# Reading mutations in a minibinder against a TNT domain

The target is a TNT domain-containing protein from Bacilli; the sequence shown may be just one of its domains.

Target sequence: MGAIPPSGTSQVSNATEKMKEVLQKYDLNLNGGGRQTDDIIKETSKAFEPEKVTLKNGETAYKSARGELVRSPDYLDEAGEIKWPPKGTDGFVCDSGGKPIKTDANLKAGQVIDRYGDPFGKFTSPVEEGKILEYDTRGLPYPESVKPYHQCEVTKDINLENVKEAFNSLNGSAKDELMDDMRDFNFTFEDIANPQKGKIAEVFGAGGGTQIQLGTVVDWYERLGLMKELK

The site spans helices and loops, mixing aromatic residues (Phe120, Phe185), acidic ones (Asp118, Asp181, Asp184) and basic ones (Arg66, Lys87). The binder has 86 residues.

Starting binder: MKFFRGVKFFFFPERISEEQAAEIIAKVRRRIRGVEAILKQKRRGKFSLEIPPEVKVSEEDIEFIKDLLRRIAGGNAPVSARGEEE

Predicted structure:
Amino acid sequence: MGAIPPSGTSQVSNATEKMKEVLQKYDLNLNGGGRQTDDIIKETSKAFEPEKVTLKNGETAYKSARGELVRSPDYLDEAGEIKWPPKGTDGFVCDSGGKPIKTDANLKAGQVIDRYGDPFGKFTSPVEEGKILEYDTRGLPYPESVKPYHQCEVTKDINLENVKEAFNSLNGSAKDELMDDMRDFNFTFEDIANPQKGKIAEVFGAGGGTQIQLGTVVDWYERLGLMKELK
Amino acid sequence: MKFFRGVKFFFFPERISEEQAAEIIAKVRRRIRGVEAILKQKRRGKFSLEIPPEVKVSEEDIEFIKDLLRRIAGGNAPVSARGEEE
């Protein structure tokens, strides 16, 4: 079993001897040492105290128990974990039954969407007439500076016909990759064809912006030729 | 309690550091005693964590591991699991 390098260009199969030494240094790591670490883990029930950090740009951030940066200590629970909204709501405003309020986004050629993060995510926001949503309306717990900002332009209407045509135009290996991802991540051509939009709840900040939830990650829309990154 | 075998997890981080990879392996090994899971980079942006096919994994273990991977990949990152119910 090897280590995964930061660049992501190599295959990781097993931990190296160096990695085994790292694993042995973590109190929670080794199966055979669990009893001793279990005794230590029950030592305290005190509320987590987040470490305050100053970023290079002068921005204040706070460390979660897992070392993640958040822009307010209020975004962390007593255990130091990020207070993610309930599973299945995806940060959308919900109806009285707790169901997210969303409608078809009906993305058309020429529309622009953006995202704070790499293209391996599904959550975006509209850019209308060049206006970028204020960061505090996006329901993101991270400081704005810690995630890369990207925009994509929709190049063909996002509908089932165009999605299927785009799939059929992929080379054989890319077709296999998408089929594998559809199976592995449990999404369909219909999901790709039907992005959903709704208002963002007051979870991390003011909320109230519009979120567009894609059927798969941005990267696939780009590889399908349905969107292109703006430079 | 339901058990699954041939369990594989899939997730989309841009990258995983050596320290993060070590954390995944250690916490999975602790959670499923003695398991030698394999963490693979399938391509840029896609990783799998594969439990040996002979190992039975509970629903609770699957949810624990999904939560671990989600936190490492960025909280709202796509994470899924696949396996055959025993």

All structures and binding outcomes here are computed, not measured. Each variant mutates the best design so far, initially the starting binder, and is compared with it. Only improvements are carried forward.

## 1. Ala26 to Lys

What does a long, positive side chain do in the binder's first helix?

Result: Predicted binding is reduced. Ala26 grazes the target's Leu28, while lysine finds no steady partner. The pose shifts and binder Phe12 leaves target Phe120, but the cause of the loss is uncertain.

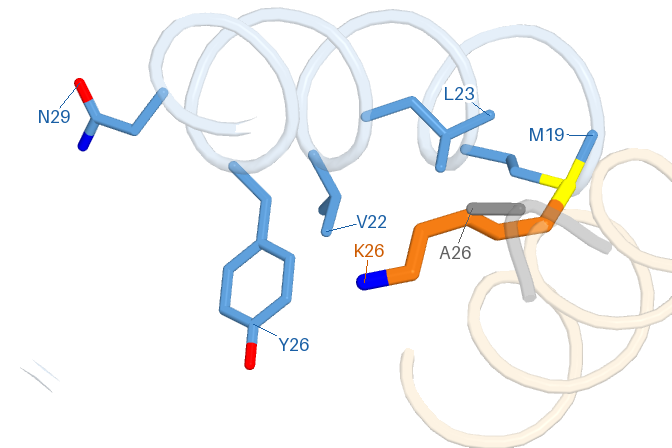
Ala26 to Lys near target Val22, Leu23 and Tyr26, with the old side chain gray, the new one orange and target residues blue. Dashes in these pictures mark polar contacts in a single prediction; a bond that most other predictions lack is treated as absent in the text.

## 2. Phe12 to Glu

Can an acid replace this ring in the binder's first strand?

Result: The variant ranks far worse. Phe12 packs against the target's Phe120, Phe185 and Val217, whereas glutamate yields no reliable pose. A charge probably suits this hydrophobic patch poorly.

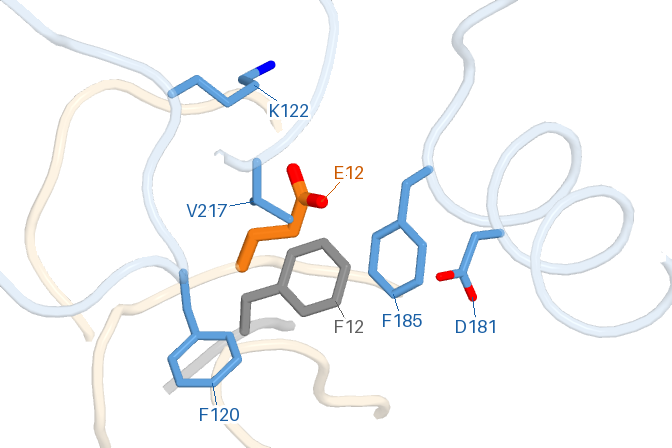
Phe12 to Glu, with target Phe120, Phe185 and Val217.

## 3. Phe11 to Leu

Does the neighboring strand position need its ring?

Result: Predicted binding is essentially unchanged. Either side chain only brushes the target's Phe185, so the ring seems to add little.

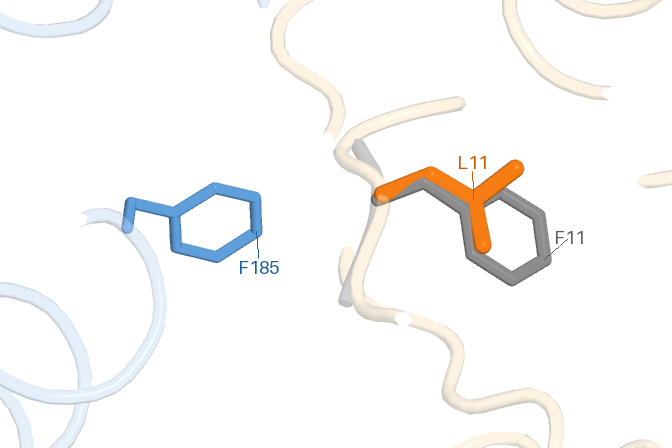
Phe11 to Leu, with target Phe185.

## 4. Glu14 to Asp

What follows from shortening this acidic loop residue?

Result: The mutation is predicted to be harmless. Both acids lie against the target's Asp118, so the pairing of like charges persists.

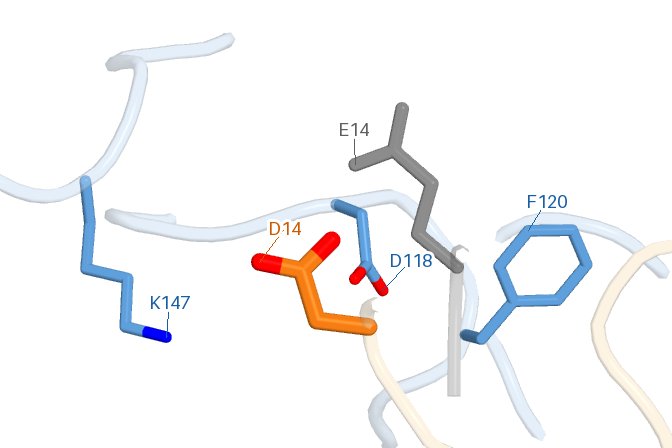
Glu14 to Asp, with target Asp118, Phe120 and Lys147.

## 5. Glu36 to Asp

How does the same swap fare in another binder loop?

Result: The variant ranks about the same. Neither acid holds a steady contact with the target. Binder Phe12 again leaves target Phe120, so that change alone need not be costly.

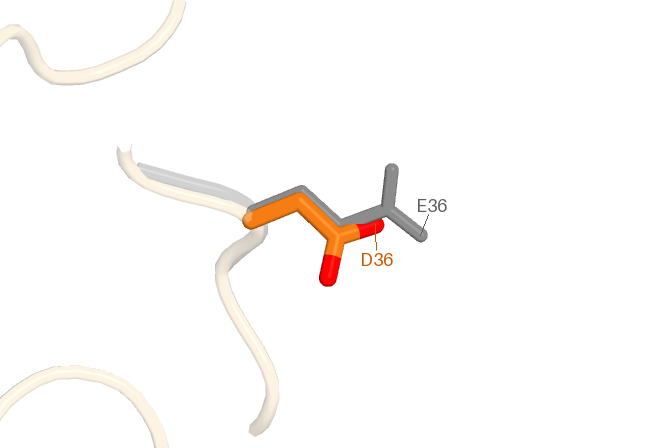
Glu36 to Asp, with the old binder laid onto the new pose and no target residue close enough to draw.

## 6. Phe10 to Ile

Can a branched hydrophobic residue stand in for this first-strand ring?

Result: The predicted loss is large. Phe10 rests against the target's Asp184 and Phe185; with isoleucine, the binder cannot be placed with confidence. Hydrophobicity alone appears insufficient, and a flat ring may matter.

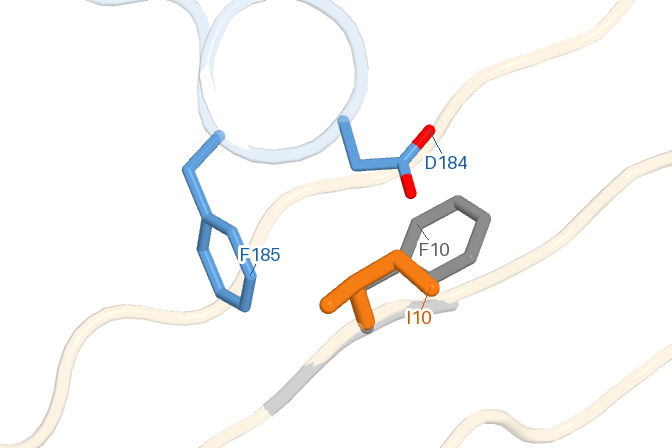
Phe10 to Ile, laid onto the earlier design's pose, with target Asp184 and Phe185.

## 7. Ala26 to Met

What about a long, uncharged side chain in the first helix?

Result: There is no clear predicted gain or loss. Methionine packs against the target's Leu30, where alanine only skims Leu28. Lysine's charge, more than its length, may therefore be the problem near these leucines.

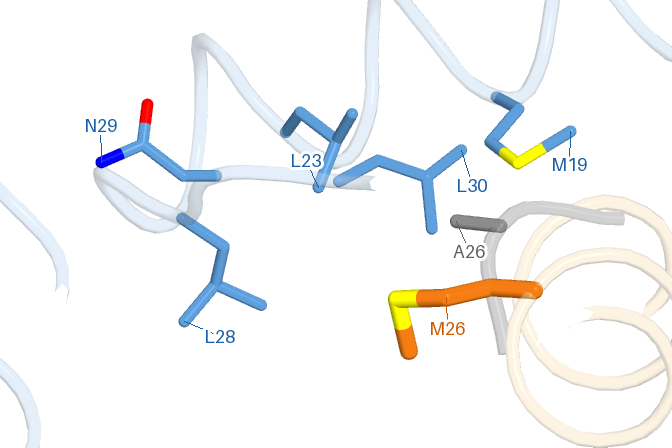
Ala26 to Met, with target Leu23, Leu28 and Leu30.

## 8. Lys46 to Tyr

What happens when a ring replaces this charge in the binder's third strand?

Result: The variant is expected to be a much weaker binder. Lys46 forms salt bridges with the target's Asp181 and Asp184 and packs against Asp181 and Phe185. Tyrosine, which cannot make salt bridges, leaves the pose uncertain.

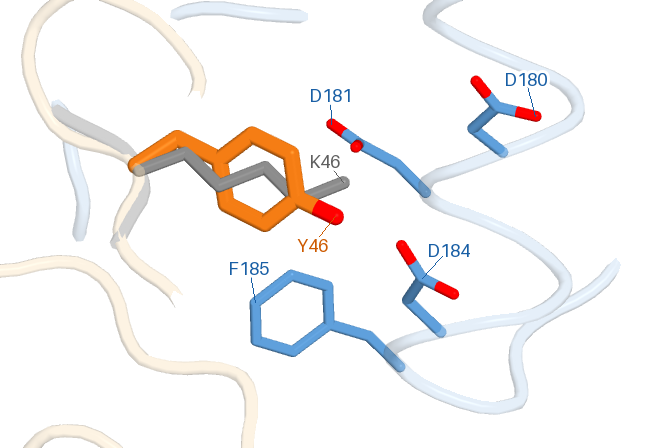
Lys46 to Tyr, laid onto the earlier design's pose, with target Asp181, Asp184 and Phe185.

## 9. Phe10 to His

How does a smaller, more polar ring fare here?

Result: It ranks worse, though less severely than isoleucine. Histidine keeps phenylalanine's contacts with the target's Asp184 and Phe185, in a shifted pose. Together, these variants suggest that the position favors a ring that is also large and hydrophobic.

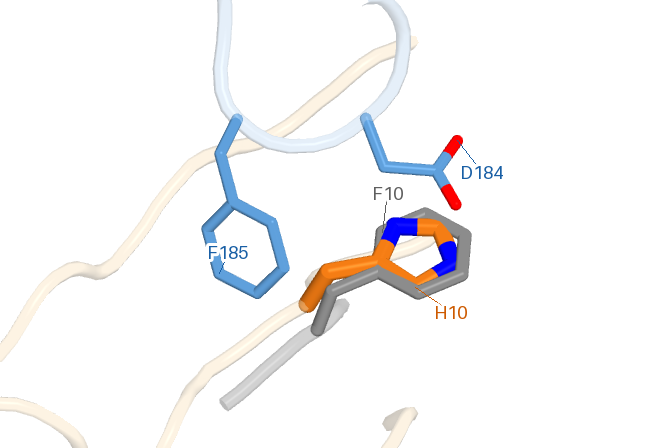
Phe10 to His, with target Asp184 and Phe185.

## 10. Phe12 to Tyr

What does adding a hydroxyl to this ring do?

Result: Predicted binding is improved, making this the best design so far. Tyr12 retains the packing on target Phe185 and Val217 and gains packing and a hydrogen bond with Asp181. It leaves target Phe120, which binder Glu14 now touches. Unlike glutamate, tyrosine plausibly serves both the hydrophobic patch and its acidic edge.

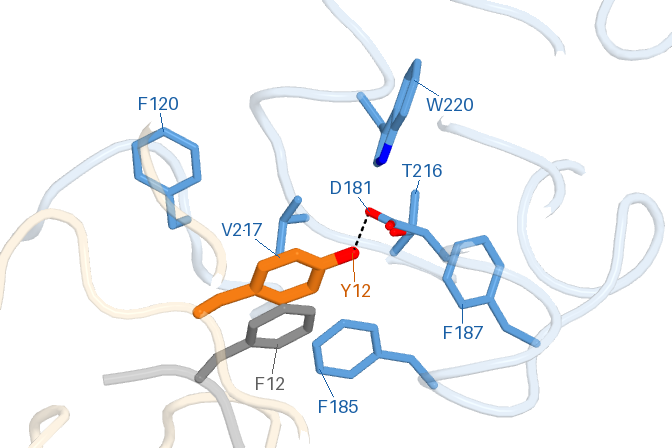
Phe12 to Tyr, with target Phe120, Asp181, Phe185 and Val217.

## 11. Ser80 to Ala

With Tyr12 in place, does this hydroxyl in the binder's fourth strand matter?

Result: Removing it is predicted to be harmless. Alanine loses serine's hydrogen bond to the backbone of target Asp184 but still sits against Phe185. The bond seems dispensable.

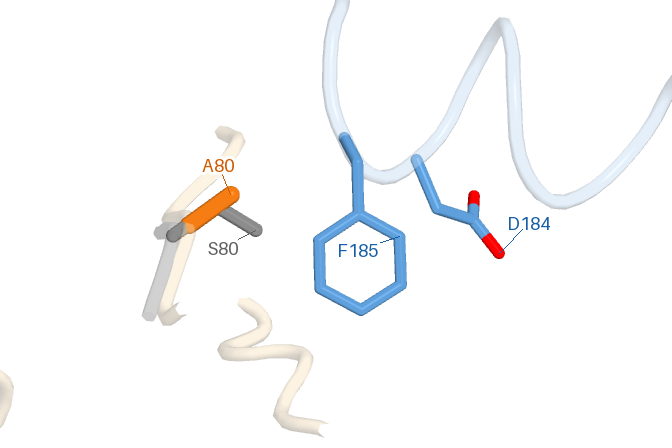
Ser80 to Ala, with target Asp184 and Phe185.

## 12. Arg71 to Gln

What comes of removing this charge from the binder's second helix?

Result: The ranking hardly moves. Glutamine packs against the target's Arg66 as arginine does, without the like charge, yet easing that possible repulsion brings no evident benefit.

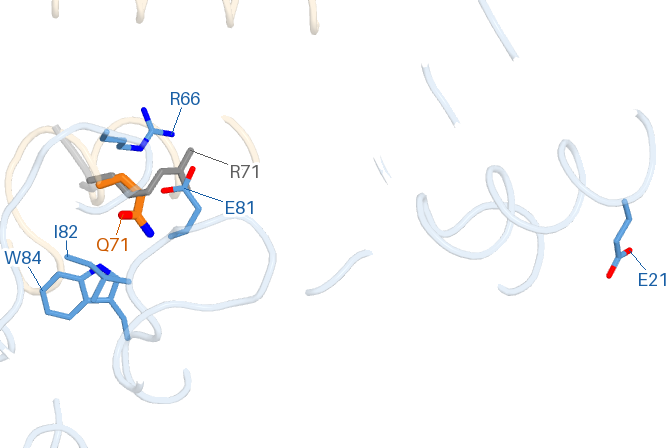
Arg71 to Gln, with target Arg66, Glu81 and Trp84.

## 13. Pro13 to Met

What if the loop residue after Tyr12 becomes more flexible?

Result: The mutation is predicted to be helpful and joins Tyr12 in the best design so far. Proline has no steady target contact and methionine only grazes Phe120, so direct contacts explain little. The pose shifts, bringing binder Arg43 against target Glu177, but also binder Arg70 near the like-charged target Lys87. Freeing the backbone from proline's ring may let the binder settle differently.

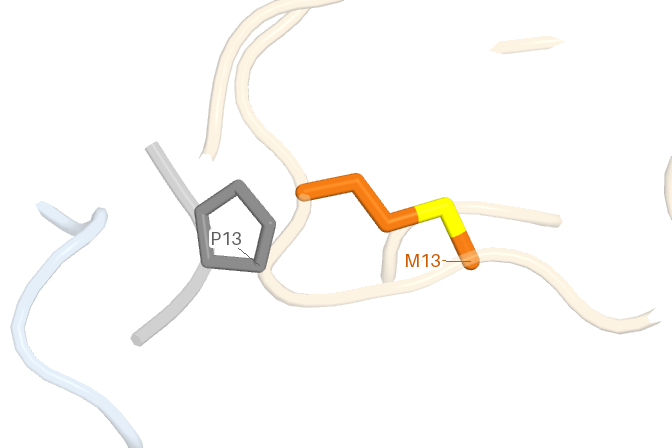
Pro13 to Met, with no target residue close enough to draw.

## 14. Lys27 to Asn

With Tyr12 and Met13 in place, what does neutralizing this first-helix residue do?

Result: Predicted binding stays about level. Lys27 lies near the target's positive Arg66, while asparagine has no lasting contact. Binder Gly75 gains a backbone hydrogen bond to target Tyr142, but binder Glu23 loses its salt bridge with Arg66; these changes may offset each other.

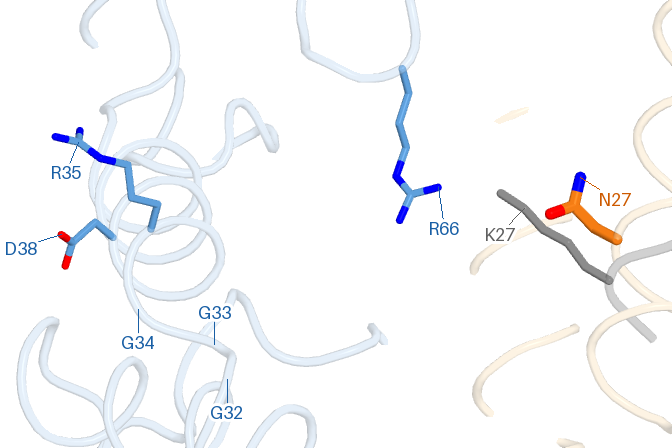
Lys27 to Asn, with target Arg35, Asp38 and Arg66.

## 15. Arg30 to Phe

How does an aromatic residue fare further along that helix?

Result: It ranks much like arginine. Arg30 lies against the target's Arg35 and Gln36, whereas phenylalanine meets Leu28, apparently an even trade.

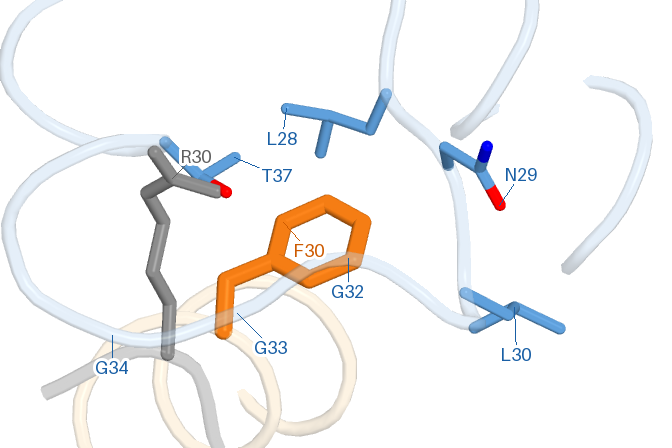
Arg30 to Phe, with target Leu28, Asn29 and Leu30.

## 16. Lys46 to Ile

Can a branched hydrophobic residue fill this third-strand position?

Result: The variant is expected to be a weaker binder. Isoleucine keeps the packing on target Phe185 but loses lysine's salt bridges to Asp181 and Asp184, and binder Tyr12 stops packing on Asp181. A new bridge from binder Lys42 to Asp184 does not make up the difference. As with tyrosine, the missing positive charge is a likely cause.

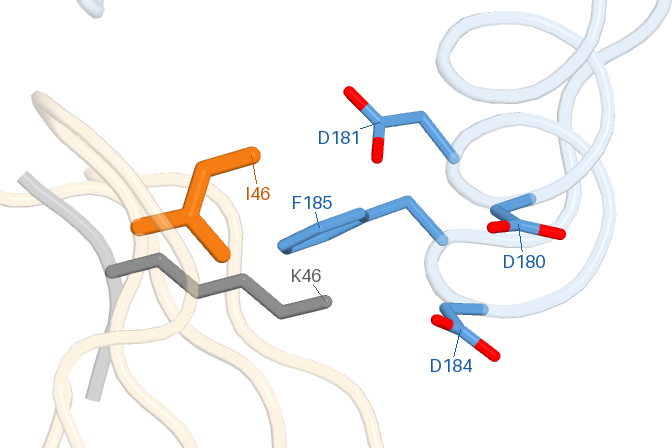
Lys46 to Ile, with target Asp181, Asp184 and Phe185.

## 17. Lys40 to Ser

What does a small polar residue do in the binder's second strand?

Result: Predicted binding is about the same. Lysine has no stable target partner and serine only skims the target's Val12, suggesting a peripheral position.

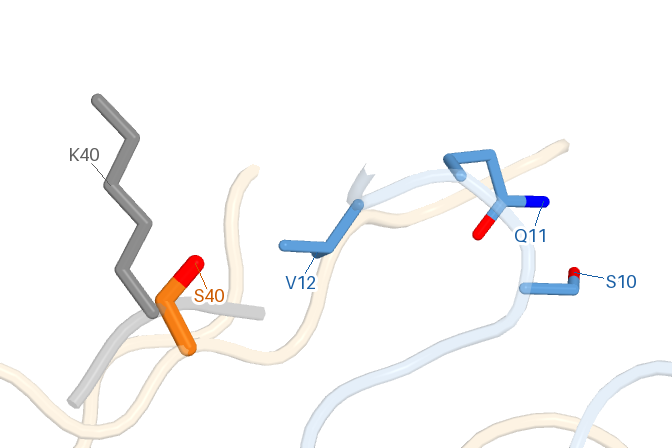
Lys40 to Ser, with target Ser10, Gln11 and Val12.

## What this target wants

The best design overall carries Phe12 to Tyr and Pro13 to Met. It ranks far better than the start, and its interface is predicted with confidence.

Final binder: MKFFRGVKFFFYMERISEEQAAEIIAKVRRRIRGVEAILKQKRRGKFSLEIPPEVKVSEEDIEFIKDLLRRIAGGNAPVSARGEEE

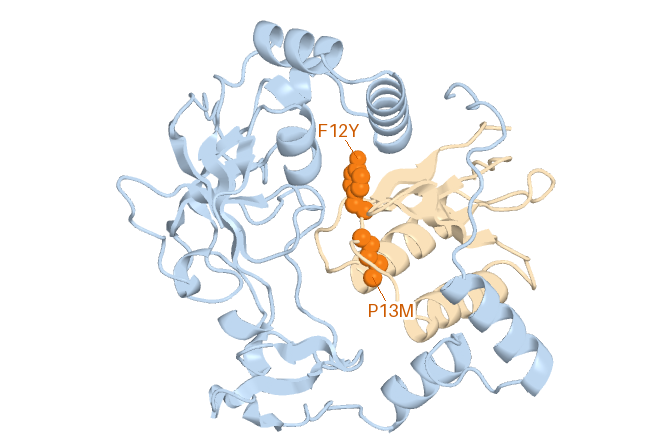
The final complex, with the target pale blue, the binder pale orange and the side chains that differ from the start as orange spheres.

The predictions favor a binder built around the target's Phe185 and neighboring Asp181 and Asp184. Binder position 10 does best with a large hydrophobic ring. Position 12 favors tyrosine, which in the final model packs against target Phe120, Phe185 and Val217 while hydrogen bonding to Asp181. Position 46 favors lysine, positively charged and long enough to reach the aspartates. Methionine is preferred to proline at 13, perhaps indirectly.

Other modelled salt bridges, including binder Arg43 to target Glu177 and Asp181, and binder Glu63 and Asp67 to target Lys87, remain untested by mutation. Binder positions 11, 14, 27, 30, 36, 40, 71 and 80 tolerate the substitutions tried, as does 26 with methionine. The predictions argue against isoleucine or histidine at 10, an acid at 12, lysine at 26 and giving up the charge at 46.